# Antibody Fv designs against a BolA family transcriptional regulator

Target, a BolA family transcriptional regulator from Pseudomonadota: MMDQDVIKNAIIAAVPDAEVTILDPMNDGVHLQCVVIAPSLEQYSRVERQKLVNNSIKQYFDSGELHALGIKIKTK

Starting Fv, with heavy and light chains each numbered sequentially: VH: QVQLQQSGAEVKKPGESLKISCKGSGYDFTDYYYGWVRQMPGKGLEWMGIIHPGLGIIRYSPSFQGQVTISADKSISTAYMQWSSLKASDTAMYYCARIGGPGGFPGSESGNFVYDIWGQGTMVTVSS VL: DIQMTQSPSTLSASVGDRVTITCRASQSVVFLLAWYQQKPGKAPKLLIYQADDLESGVPSRFSGSESGTEFTLTISSLQPDDFATYYCQQAFRLPPTFGQGTKLEIK

The predicted pose of the binder on its target:
């Protein structure tokens, strides 16, 4: 099970004004919901927002450390 | 093509046992949770429980705990639900559904607890 | 358990109408809310997840919104194919409870 702070910090490094919340609705430590709220993302399209967040955490999916993350991006 | 195929309709008597199946195809069966959902005639949807075949996790609704058994066989990509002794009140449509398809990292299951692929349903009729 | 209360229970409307169905959660579910469409004799079909994200292949006339613990499914211009029963479902924690359903009928 990956340290949730590693995920949060990676996203914040790419999107410095982001407030990142991680939920575990299944209470299994694996299937997580990640909420990113960042006003700065308003300047980007929906596709660009998703790409920026995805790129910030891609290495953890590639390594297998992350599995099954729901991603919700909000600008307010 | 991604789909869930359920076993056919059943007509049973009270006290009989029953095992119904749900076969996933077109994707990696072991990567997802699967939920069983009951719909009594003319009524709404009730979740019964979930299983993650890859992680070996099973969770039951308190309303159904001890009344059904949920299982899976990874080698044939199939989830099951079974009763040891059916009651007339078990008469209902039973769906299996895959959980966590949309809204995640590309190429991976998501953490979203939503039912994105549904089986066609198995009608179970228990006549007293 | 988080209770999901839908309103109205039944709604009559005509083709072309703007239709709104409401779902209220008994406590905060953040945005973790899904909408399903079910036609008689058929399995439910996912329409919307995360309150306002459309599932692939769902027509753009469907939309979702949220305000506090209230969630709204809107059909901007009702089509004949849209007469069905609609369910909301919270995805915030176990058990993942459904609303009781809203039957949308032709007027």
């Amino acid at each position: 099970m990956m340290d949730q702070d590693v995920i949060k910090n990676a996203i914040i490094a790419a999107v410095p004004d982001a407030e990142v919340t991680i939920l575990d609705p299944m209470n299994d430590g694996v299937h997580l919901q990640c909420v990113v709220i960042a006003p700065s993302l308003e300047q980007y399209s929906r596709v660009e927002r998703q790409k920026l967040v995805n790129n910030s955490i891609k290495q953890y999916f590639d390594s297998g450390e992350l599995h099954a993350l729901g991603i919700k991006i909000k600008t307010k | 093509q991604v789909q869930l195929q359920q076993s056919g309709a059943e007509v049973k008597k009270p006290g009989e046992s029953l095992k119904i199946s749900c076969k996933g195809s077109g994707y990696d069966f072991t990567d997802y949770y699967y939920g069983w959902v009951r719909q009594m005639p003319g009524k709404g949807l009730e979740w019964m429980g979930i299983i993650h075949p890859g992680l070996g996790i099973i969770r039951y609704s308190p309303s159904f705990q001890g009344q059904v058994t949920i299982s899976a066989d990874k080698s044939i990509s199939t989830a099951y639900m079974q009763w040891s002794s059916l009651k007339a009140s078990d008469t209902a449509m039973y769906y299996c559904a895959r959980i966590g398809g949309p809204g995640g990292f590309p190429g991976s299951e998501s953490g979203n607890f939503v039912y994105d692929i549904w089986g066609q349903g198995t009608m179970v009729t228990v006549s007293s | 358990d988080i209770q999901m209360t839908q309103s109205p229970s039944t709604l009559s409307a005509s083709v072309g109408d703007r239709v709104t169905i409401t779902c209220r959660a008994s406590q905060s579910v953040v945005f973790l809310l899904a909408w399903y469409q079910q036609k008689p004799g058929k399995a439910p079909k996912l329409l919307i997840y995360q309150a306002d994200d459309l599932e692939s292949g769902v027509p753009s006339r469907f939309s979702g919104s949220e305000s506090g613990t209230e969630f709204t499914l809107t059909i901007s211009s009702l089509q004949p194919d849209d007469f069905a029963t609609y369910y909301c479902q919270q995805a915030f924690r176990l058990p993942p409870t459904f609303g009781q359903g809203t039957k949308l009928e032709i007027k």

Every structure and every verdict on binding here comes from computation, not experiment.

## The CDR3 loops and their neighbours

Round 1 combines heavy p.Glu109Lys with light p.Pro96Arg, both in CDR3. Glu109 hydrogen-bonds to target His31 and His67 and rests against His31 and Ala68; Pro96 has no stable contact. The modelled interface improves, and both swaps are kept. Lys109 holds no lasting contact, but Arg96 hydrogen-bonds to the backbone of target Pro25. Heavy Phe113 also gains target His31 and Leu32, and heavy Phe105 gains target Ile71. The new bond and added packing may outweigh the lost glutamate contacts, though neither swap is tested alone.

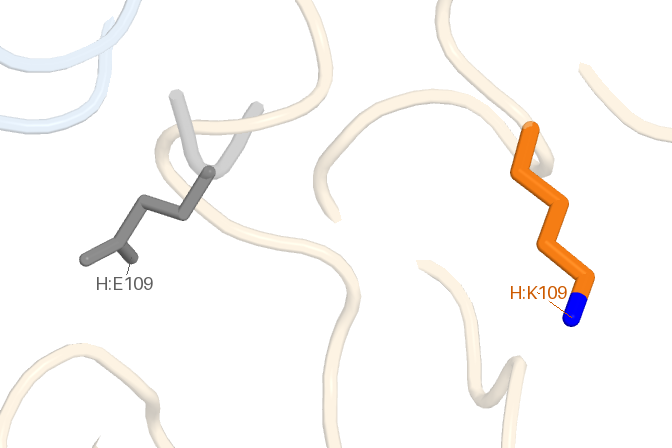
Heavy p.Glu109Lys, with the old binder overlaid on the new pose and no target residue near enough to draw; close-ups show old side chains in gray, new ones in orange and target residues in blue. Here and below, any dashes link polar atoms that lie close in one sampled model; the text follows the consensus of the predictions, so the two can differ.

Round 2 makes heavy p.Gly111Leu and light p.Leu94Tyr, again in CDR3. Gly111 has no steady partner, while Leu94 lies against target Met26. The pair scores above the round 1 design and is carried forward. Leu111 packs against target His31, Ala68 and Leu69, and Tyr94 retains Met26 while hydrogen-bonding to its backbone. Heavy Ile99 and Arg59 also engage the target's Met26 loop, although light Leu32 loses target Gln33. Added nonpolar packing and backbone bonds plausibly explain the gain.

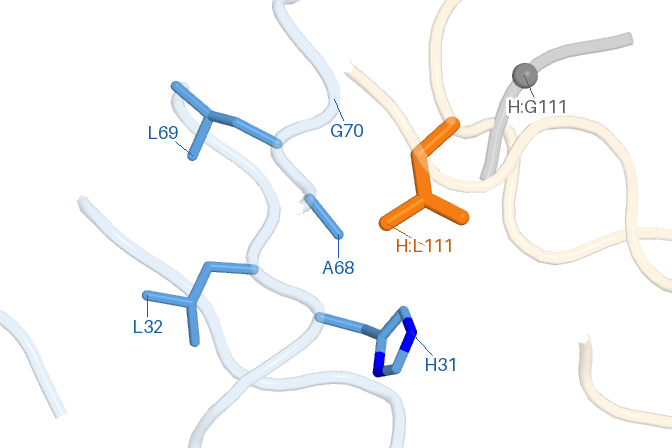
Heavy p.Gly111Leu beside target His31, Leu32, Ala68, Leu69 and Gly70.

Round 3 introduces heavy p.Phe113Ile with light p.Leu32Trp (CDR1) and p.Asp53Gly (CDR2). Phe113 spans target Pro25, Met26, His31, Leu32 and Gln33. Light Leu32 touches target Pro25, and Asp53 forms salt bridges with target Arg46 and Lys72. Together the swaps are expected to hurt, and they are dropped. Ile113 reaches only Pro25 and Met26, and Gly53 loses both bridges. Trp32 adds target Leu23 and Gln33, apparently too little to offset the missing ring and charge.

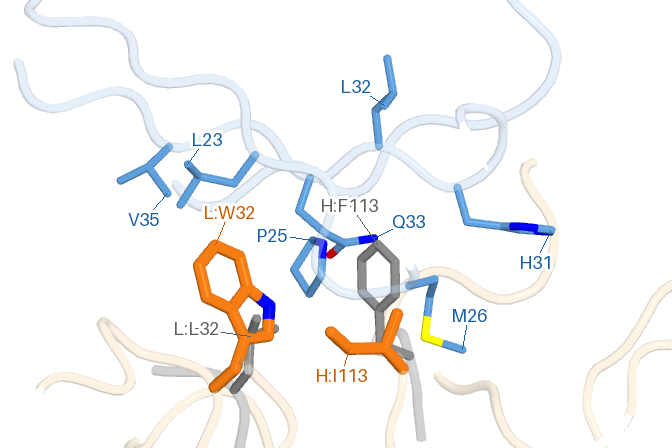
Heavy p.Phe113Ile and light p.Leu32Trp among target Leu23, Pro25, Met26, His31, Leu32 and Gln33.

## Along the target's strands and helix

Round 4 pairs heavy p.Arg59Val (CDR2) with light p.Phe31Asp (CDR1). Arg59 hydrogen-bonds to the backbone of target Met26 and Asn27, and Phe31 covers target strand residues Gln33, Val35, Lys72 and Lys74. The result is about level with the best design so far, which stays. Val59 loses its hold, while Asp31 hydrogen-bonds to Gln33 and still touches Lys72. Light Leu32 and Phe92 pick up target Gln33 and Leu23, respectively, which may compensate.

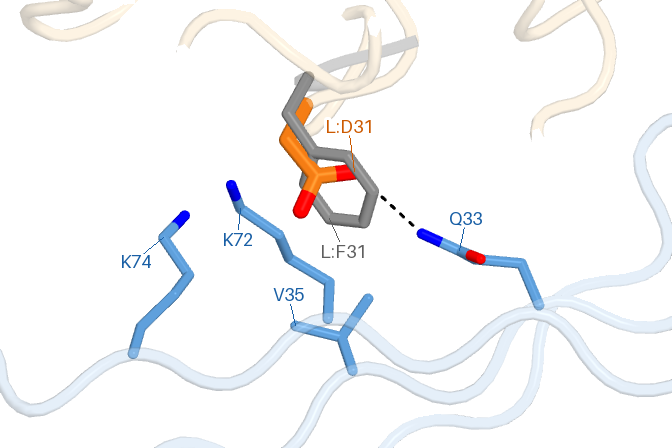
Light p.Phe31Asp facing target Gln33, Val35, Lys72 and Lys74.

In round 5, heavy p.Phe105Met accompanies light p.Leu32Phe. Phe105 now leans on target Asn54 and the helix residue Phe61; light Leu32 meets target Pro25. The modelled interface is essentially unchanged, and neither swap is retained. Met105 contacts target Lys58 and Phe61, and Phe32 extends from Pro25 to target Leu23 and Gln33. These look like exchanges of one workable hydrophobic side chain for another.

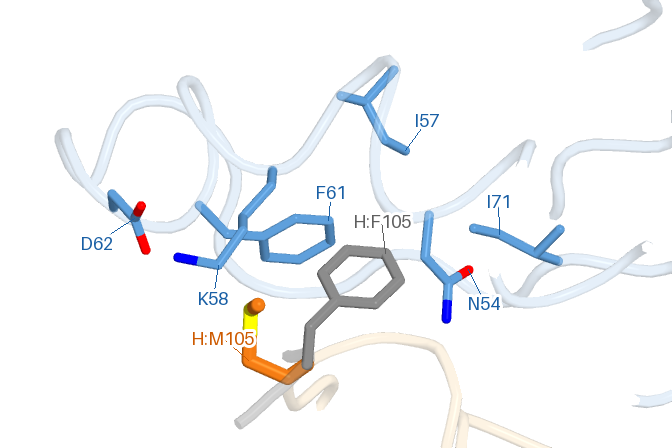
Heavy p.Phe105Met near target Asn54, Ile57, Lys58 and Phe61.

## Around target Met26 and His31

Round 6 tries heavy p.Tyr33Arg (CDR1), heavy p.Phe113Thr and light p.Leu32Thr. Tyr33 packs against target Met26 and His31 and hydrogen-bonds to target Asp28. Phe113 shares the first two partners, and both it and light Leu32 touch target Pro25. The design scores far below the best design so far and is discarded. No reliable pose emerges, so new contacts cannot be read. Making three neighbours of one target loop more polar probably removes essential packing.

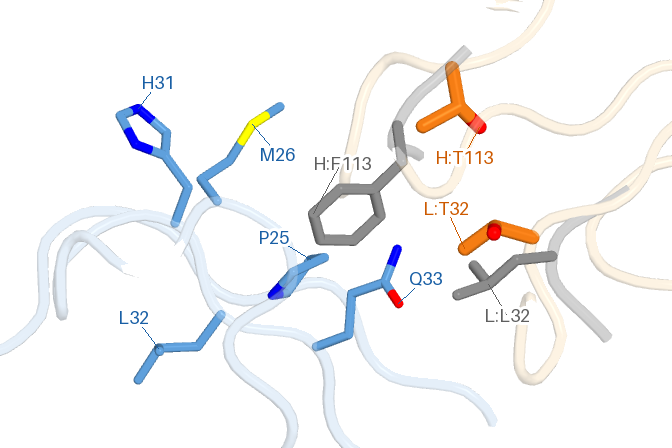
Heavy p.Phe113Thr and light p.Leu32Thr with target Pro25, Met26, His31, Leu32 and Gln33.

Round 7 applies heavy p.Asp31Ser (CDR1) and p.Phe105Ala. Asp31 only grazes target His31, while Phe105 contacts target Asn54 and Phe61. The swaps are expected to make little difference and are not kept. Ser31 remains marginal, and Ala105 has no stable partner. Together with round 5, this suggests that the ring at heavy 105 contributes little.

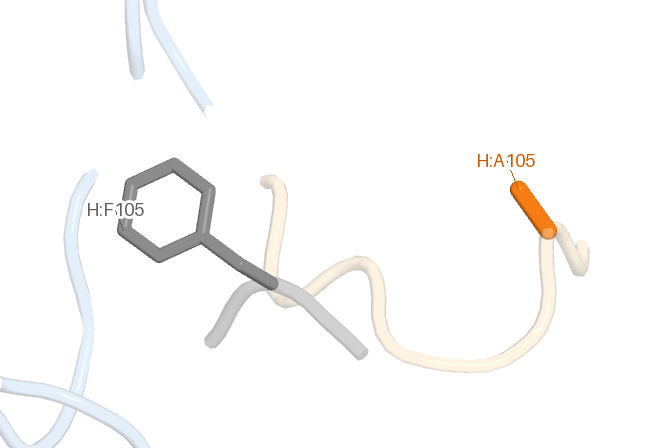
Heavy p.Phe105Ala, with the old binder overlaid on the new pose and no target residue within drawing range.

Round 8 turns to heavy CDR2 with p.Ile50Leu and p.Leu55Ser. Ile50 brushes target Met26, and Leu55 skims target Asp28, Val30 and His31. The modelled interface holds steady, and the best design so far stands. Leu50 stays peripheral, Ser55 drops out of contact, and heavy His52 settles against target His31. Such glancing contacts probably offer little to lose.

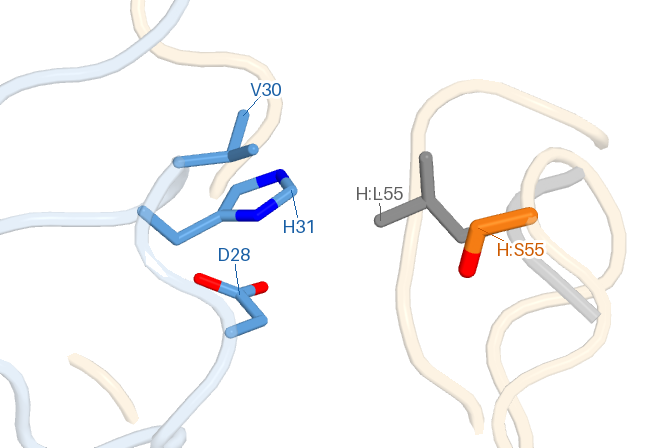
Heavy p.Leu55Ser near target Asp28, Val30 and His31.

Round 9 brings together heavy p.Asp31Leu, light p.Gln50Glu (CDR2) and light p.Arg96Leu. Asp31 is at the edge of target His31. Gln50 packs against target Lys72 and hydrogen-bonds to it through its own backbone, and Arg96 bonds to the backbone of target Pro25. The modelled interface deteriorates, so the swaps are set aside. Leu31 stays marginal, Glu50 forms a salt bridge with Lys72, and Leu96 touches target Met26 but lacks arginine's bond. Although light Tyr94 gains a backbone bond to Pro25, heavy Tyr33, Ile99 and Phe113 each lose some packing. Losing Arg96 may loosen this region, a reading consistent with round 1 but not isolated.

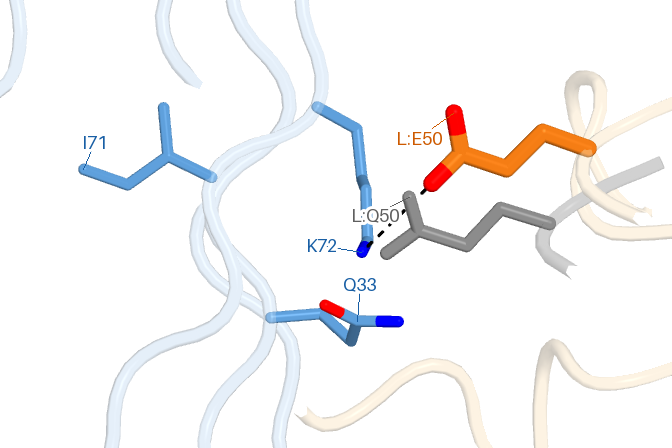
Light p.Gln50Glu beside target Gln33, Ile71 and Lys72.

Round 10 makes heavy p.Ser110Arg and p.Leu111Thr. Ser110 lightly touches target Leu69, Gly70 and Ile71, while Leu111 sits against target His31, Ala68 and Leu69. The pair scores about the same as the best design so far and is not adopted. Arg110 finds no lasting partner, and Thr111 keeps only Leu69. Leucine's full reach therefore seems dispensable in this setting.

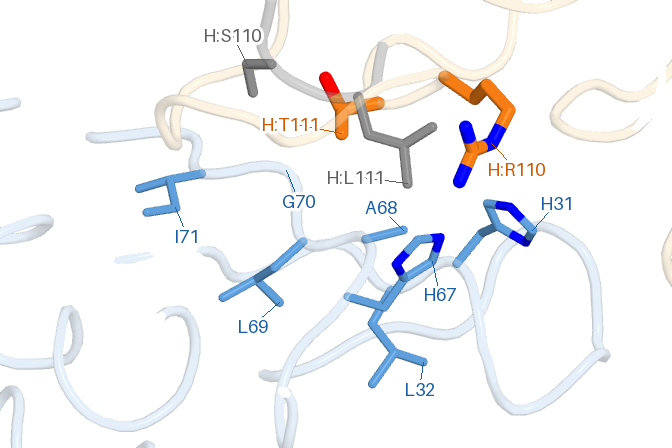
Heavy p.Leu111Thr and p.Ser110Arg with target His31, Ala68, Leu69, Gly70 and Ile71.

Round 11 combines heavy p.Tyr33Val, heavy p.Phe113His and light p.Phe92Asp (CDR3). Tyr33 and Phe113 both press on target Met26 and His31, and Phe92 just reaches target Pro25. These swaps are expected to hurt severely and are rejected. The complex cannot be modelled with confidence. As in round 6, both large heavy-chain rings are replaced together, which suggests that they anchor the pose, although the third swap may contribute.

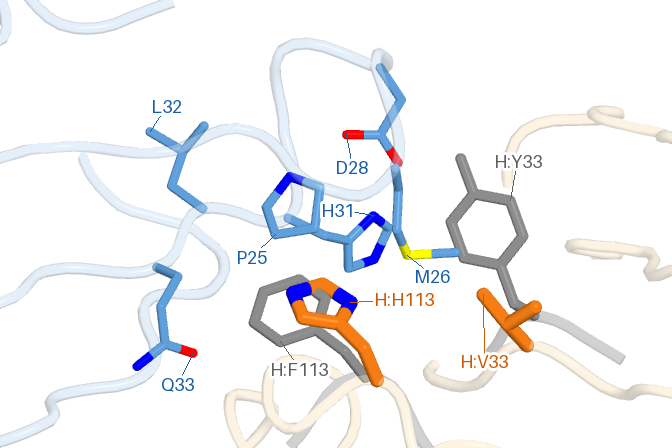
Heavy p.Phe113His and p.Tyr33Val around target Pro25, Met26, Asp28 and His31.

Round 12 tests heavy p.Leu111Pro, heavy p.Phe113Tyr and light p.Phe31Met. Leu111 contacts target His31, Ala68 and Leu69; Phe113 bridges the target's Met26 loop and Gln33 strand; Phe31 lies across target Gln33, Val35, Lys72 and Lys74. The modelled interface is comparable, and nothing is carried forward. Pro111 loses steady contact, and Met31 only skims the two lysines. Tyr113 preserves most of the ring's packing and hydrogen-bonds to the backbone of target His31 and Leu32, possibly offsetting those losses.

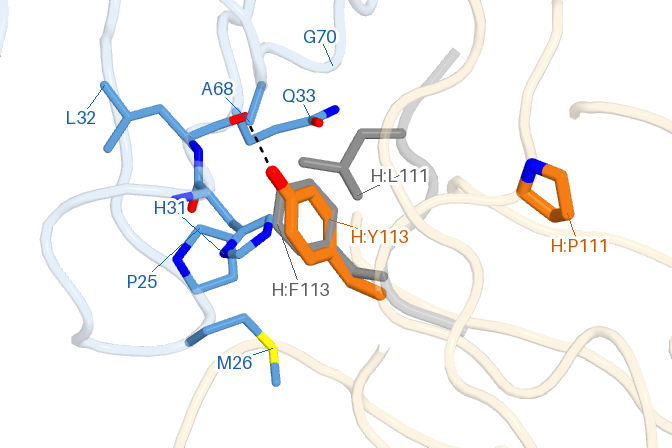
Heavy p.Phe113Tyr and p.Leu111Pro with target Pro25, Met26, His31, Leu32, Gln33 and Ala68.

Round 13 introduces heavy p.Tyr33Trp, heavy p.Leu111Ile and light p.Leu32Val. Tyr33 engages target Met26, Asp28 and His31, Leu111 meets target His31, Ala68 and Leu69, and light Leu32 rests on target Pro25. The variant scores below the best design so far, which remains in place. Trp33 keeps Met26 and the Asp28 bond, and Ile111 keeps Ala68 and Leu69, but both leave His31. Val32 makes only glancing contact, and heavy Arg59 loses its bond to the Met26 backbone. Several small losses may add up, since round 12 tolerates the same two positions leaving His31 when Tyr113 bonds there.

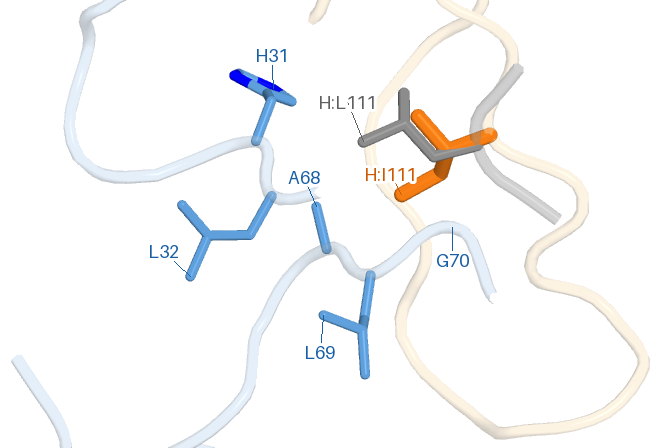
Heavy p.Leu111Ile near target His31, Leu32, Ala68, Leu69 and Gly70.

## Heavy CDR3 and the light loops near the Leu69 strand

Round 14 pairs heavy p.Gly104Val with light p.Asp53Tyr. Gly104 sits at the fringe of target Phe61 and His67, and Asp53 bridges to target Arg46 and Lys72. No clear change is predicted, and the swaps are left behind. Val104 packs against target Asn54 and Phe61, while Tyr53 lies along Lys72 and hydrogen-bonds to the backbone of target Ile73. These contacts may stand in for the salt bridges, whereas glycine in round 3 offers no replacement.

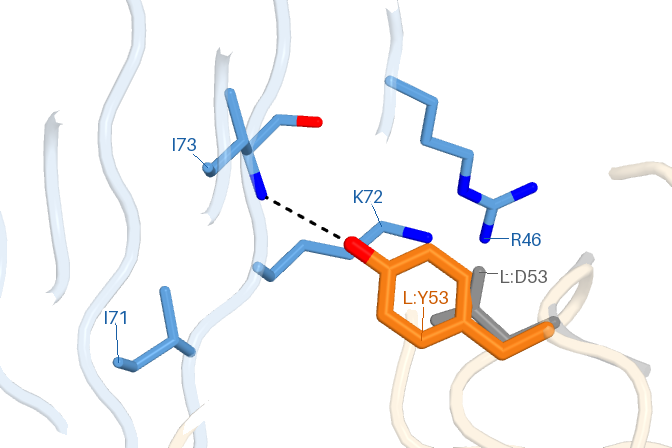
Light p.Asp53Tyr beside target Arg46, Ile71, Lys72 and Ile73.

Round 15 makes three swaps in heavy CDR3: p.Phe105Pro, p.Ser108Ile and p.Asn112Thr. Phe105 touches target Asn54 and Phe61, while the other two have no steady partner at this stage. The modelled interface improves, and all three are kept. None of the new residues makes a stable contact. Instead, heavy Leu111 gains a backbone-to-backbone hydrogen bond with target Leu69, and light Tyr94 reaches target Asn27. Proline and β-branched residues restrict backbone motion, so they may favor a loop shape that fits the target's strand; no single swap can be credited.

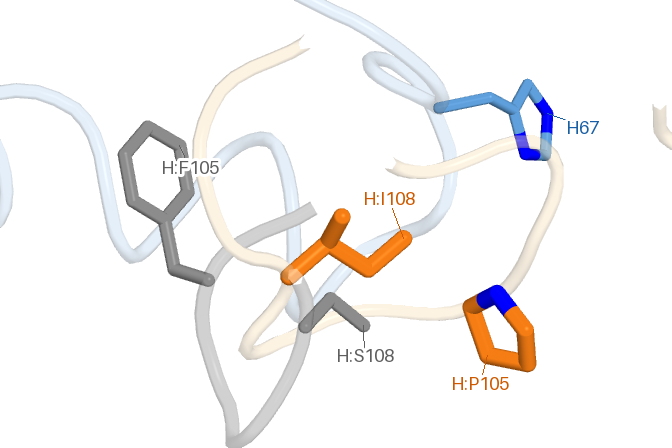
Heavy p.Phe105Pro and p.Ser108Ile near target His67, with the old binder overlaid on the new pose.

Round 16 applies heavy p.Leu111Gly and light p.Val30Thr (CDR1). Leu111 packs against target His31, Ala68 and Leu69 and pairs with the Leu69 backbone; Val30 grazes target Leu23. The design scores below that of round 15 and is dropped. Thr30 remains marginal, while Gly111 only brushes target Gln33 and Gly70 and loses the backbone bond. Heavy Ile99 also leaves target Met26, and light Tyr94 leaves target Asn27. Since threonine and proline at heavy 111 are tolerated in earlier combinations, glycine's flexibility may matter alongside the lost packing.

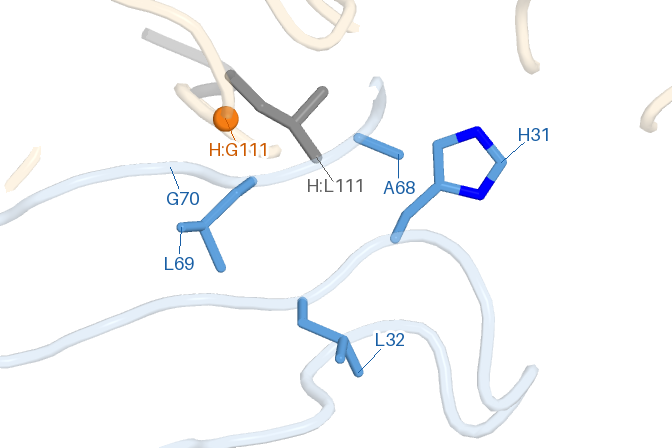
Heavy p.Leu111Gly with target His31, Leu32, Ala68, Leu69 and Gly70.

## The complete interface

The best design overall is that of round 15, which also carries the swaps from rounds 1 and 2. It scores far above the starting Fv, with a confidently predicted interface.

Its sequence is: VH: QVQLQQSGAEVKKPGESLKISCKGSGYDFTDYYYGWVRQMPGKGLEWMGIIHPGLGIIRYSPSFQGQVTISADKSISTAYMQWSSLKASDTAMYYCARIGGPGGPPGIKSLTFVYDIWGQGTMVTVSS VL: DIQMTQSPSTLSASVGDRVTITCRASQSVVFLLAWYQQKPGKAPKLLIYQADDLESGVPSRFSGSESGTEFTLTISSLQPDDFATYYCQQAFRYPRTFGQGTKLEIK

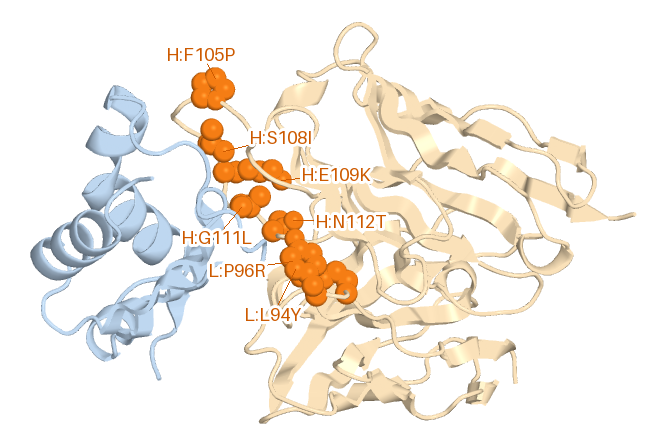
The whole final complex, with the target in pale blue, the binder in pale orange and side chains that differ from the start as orange spheres.

The predictions favor a binder centred on the target's stretch from Pro25 to Gln33. Heavy 33 and 113 appear to need aromatic rings against target Met26 and His31: tyrosine at 33, which also bonds to target Asp28, and phenylalanine or tyrosine at 113. Light Tyr94 and Arg96 supply hydrogen bonds to that loop's backbone. At target Ala68 and Leu69, the models favor leucine at heavy 111, in a CDR3 shaped for backbone pairing.

Light Asp52, Asp53 and framework Glu66 complement target Lys72 and Lys74, though the charge at 53 seems replaceable by other contacts. Heavy 55, 59 and 105 and light 31 tolerate substitution in the combinations tried.

The predictions argue most strongly against replacing both anchoring rings with smaller or more polar residues. Designs with glycine restored at heavy 111, leucine at light 96 or reduced packing around target His31 also tend to fare worse, though each of these changes comes with other swaps.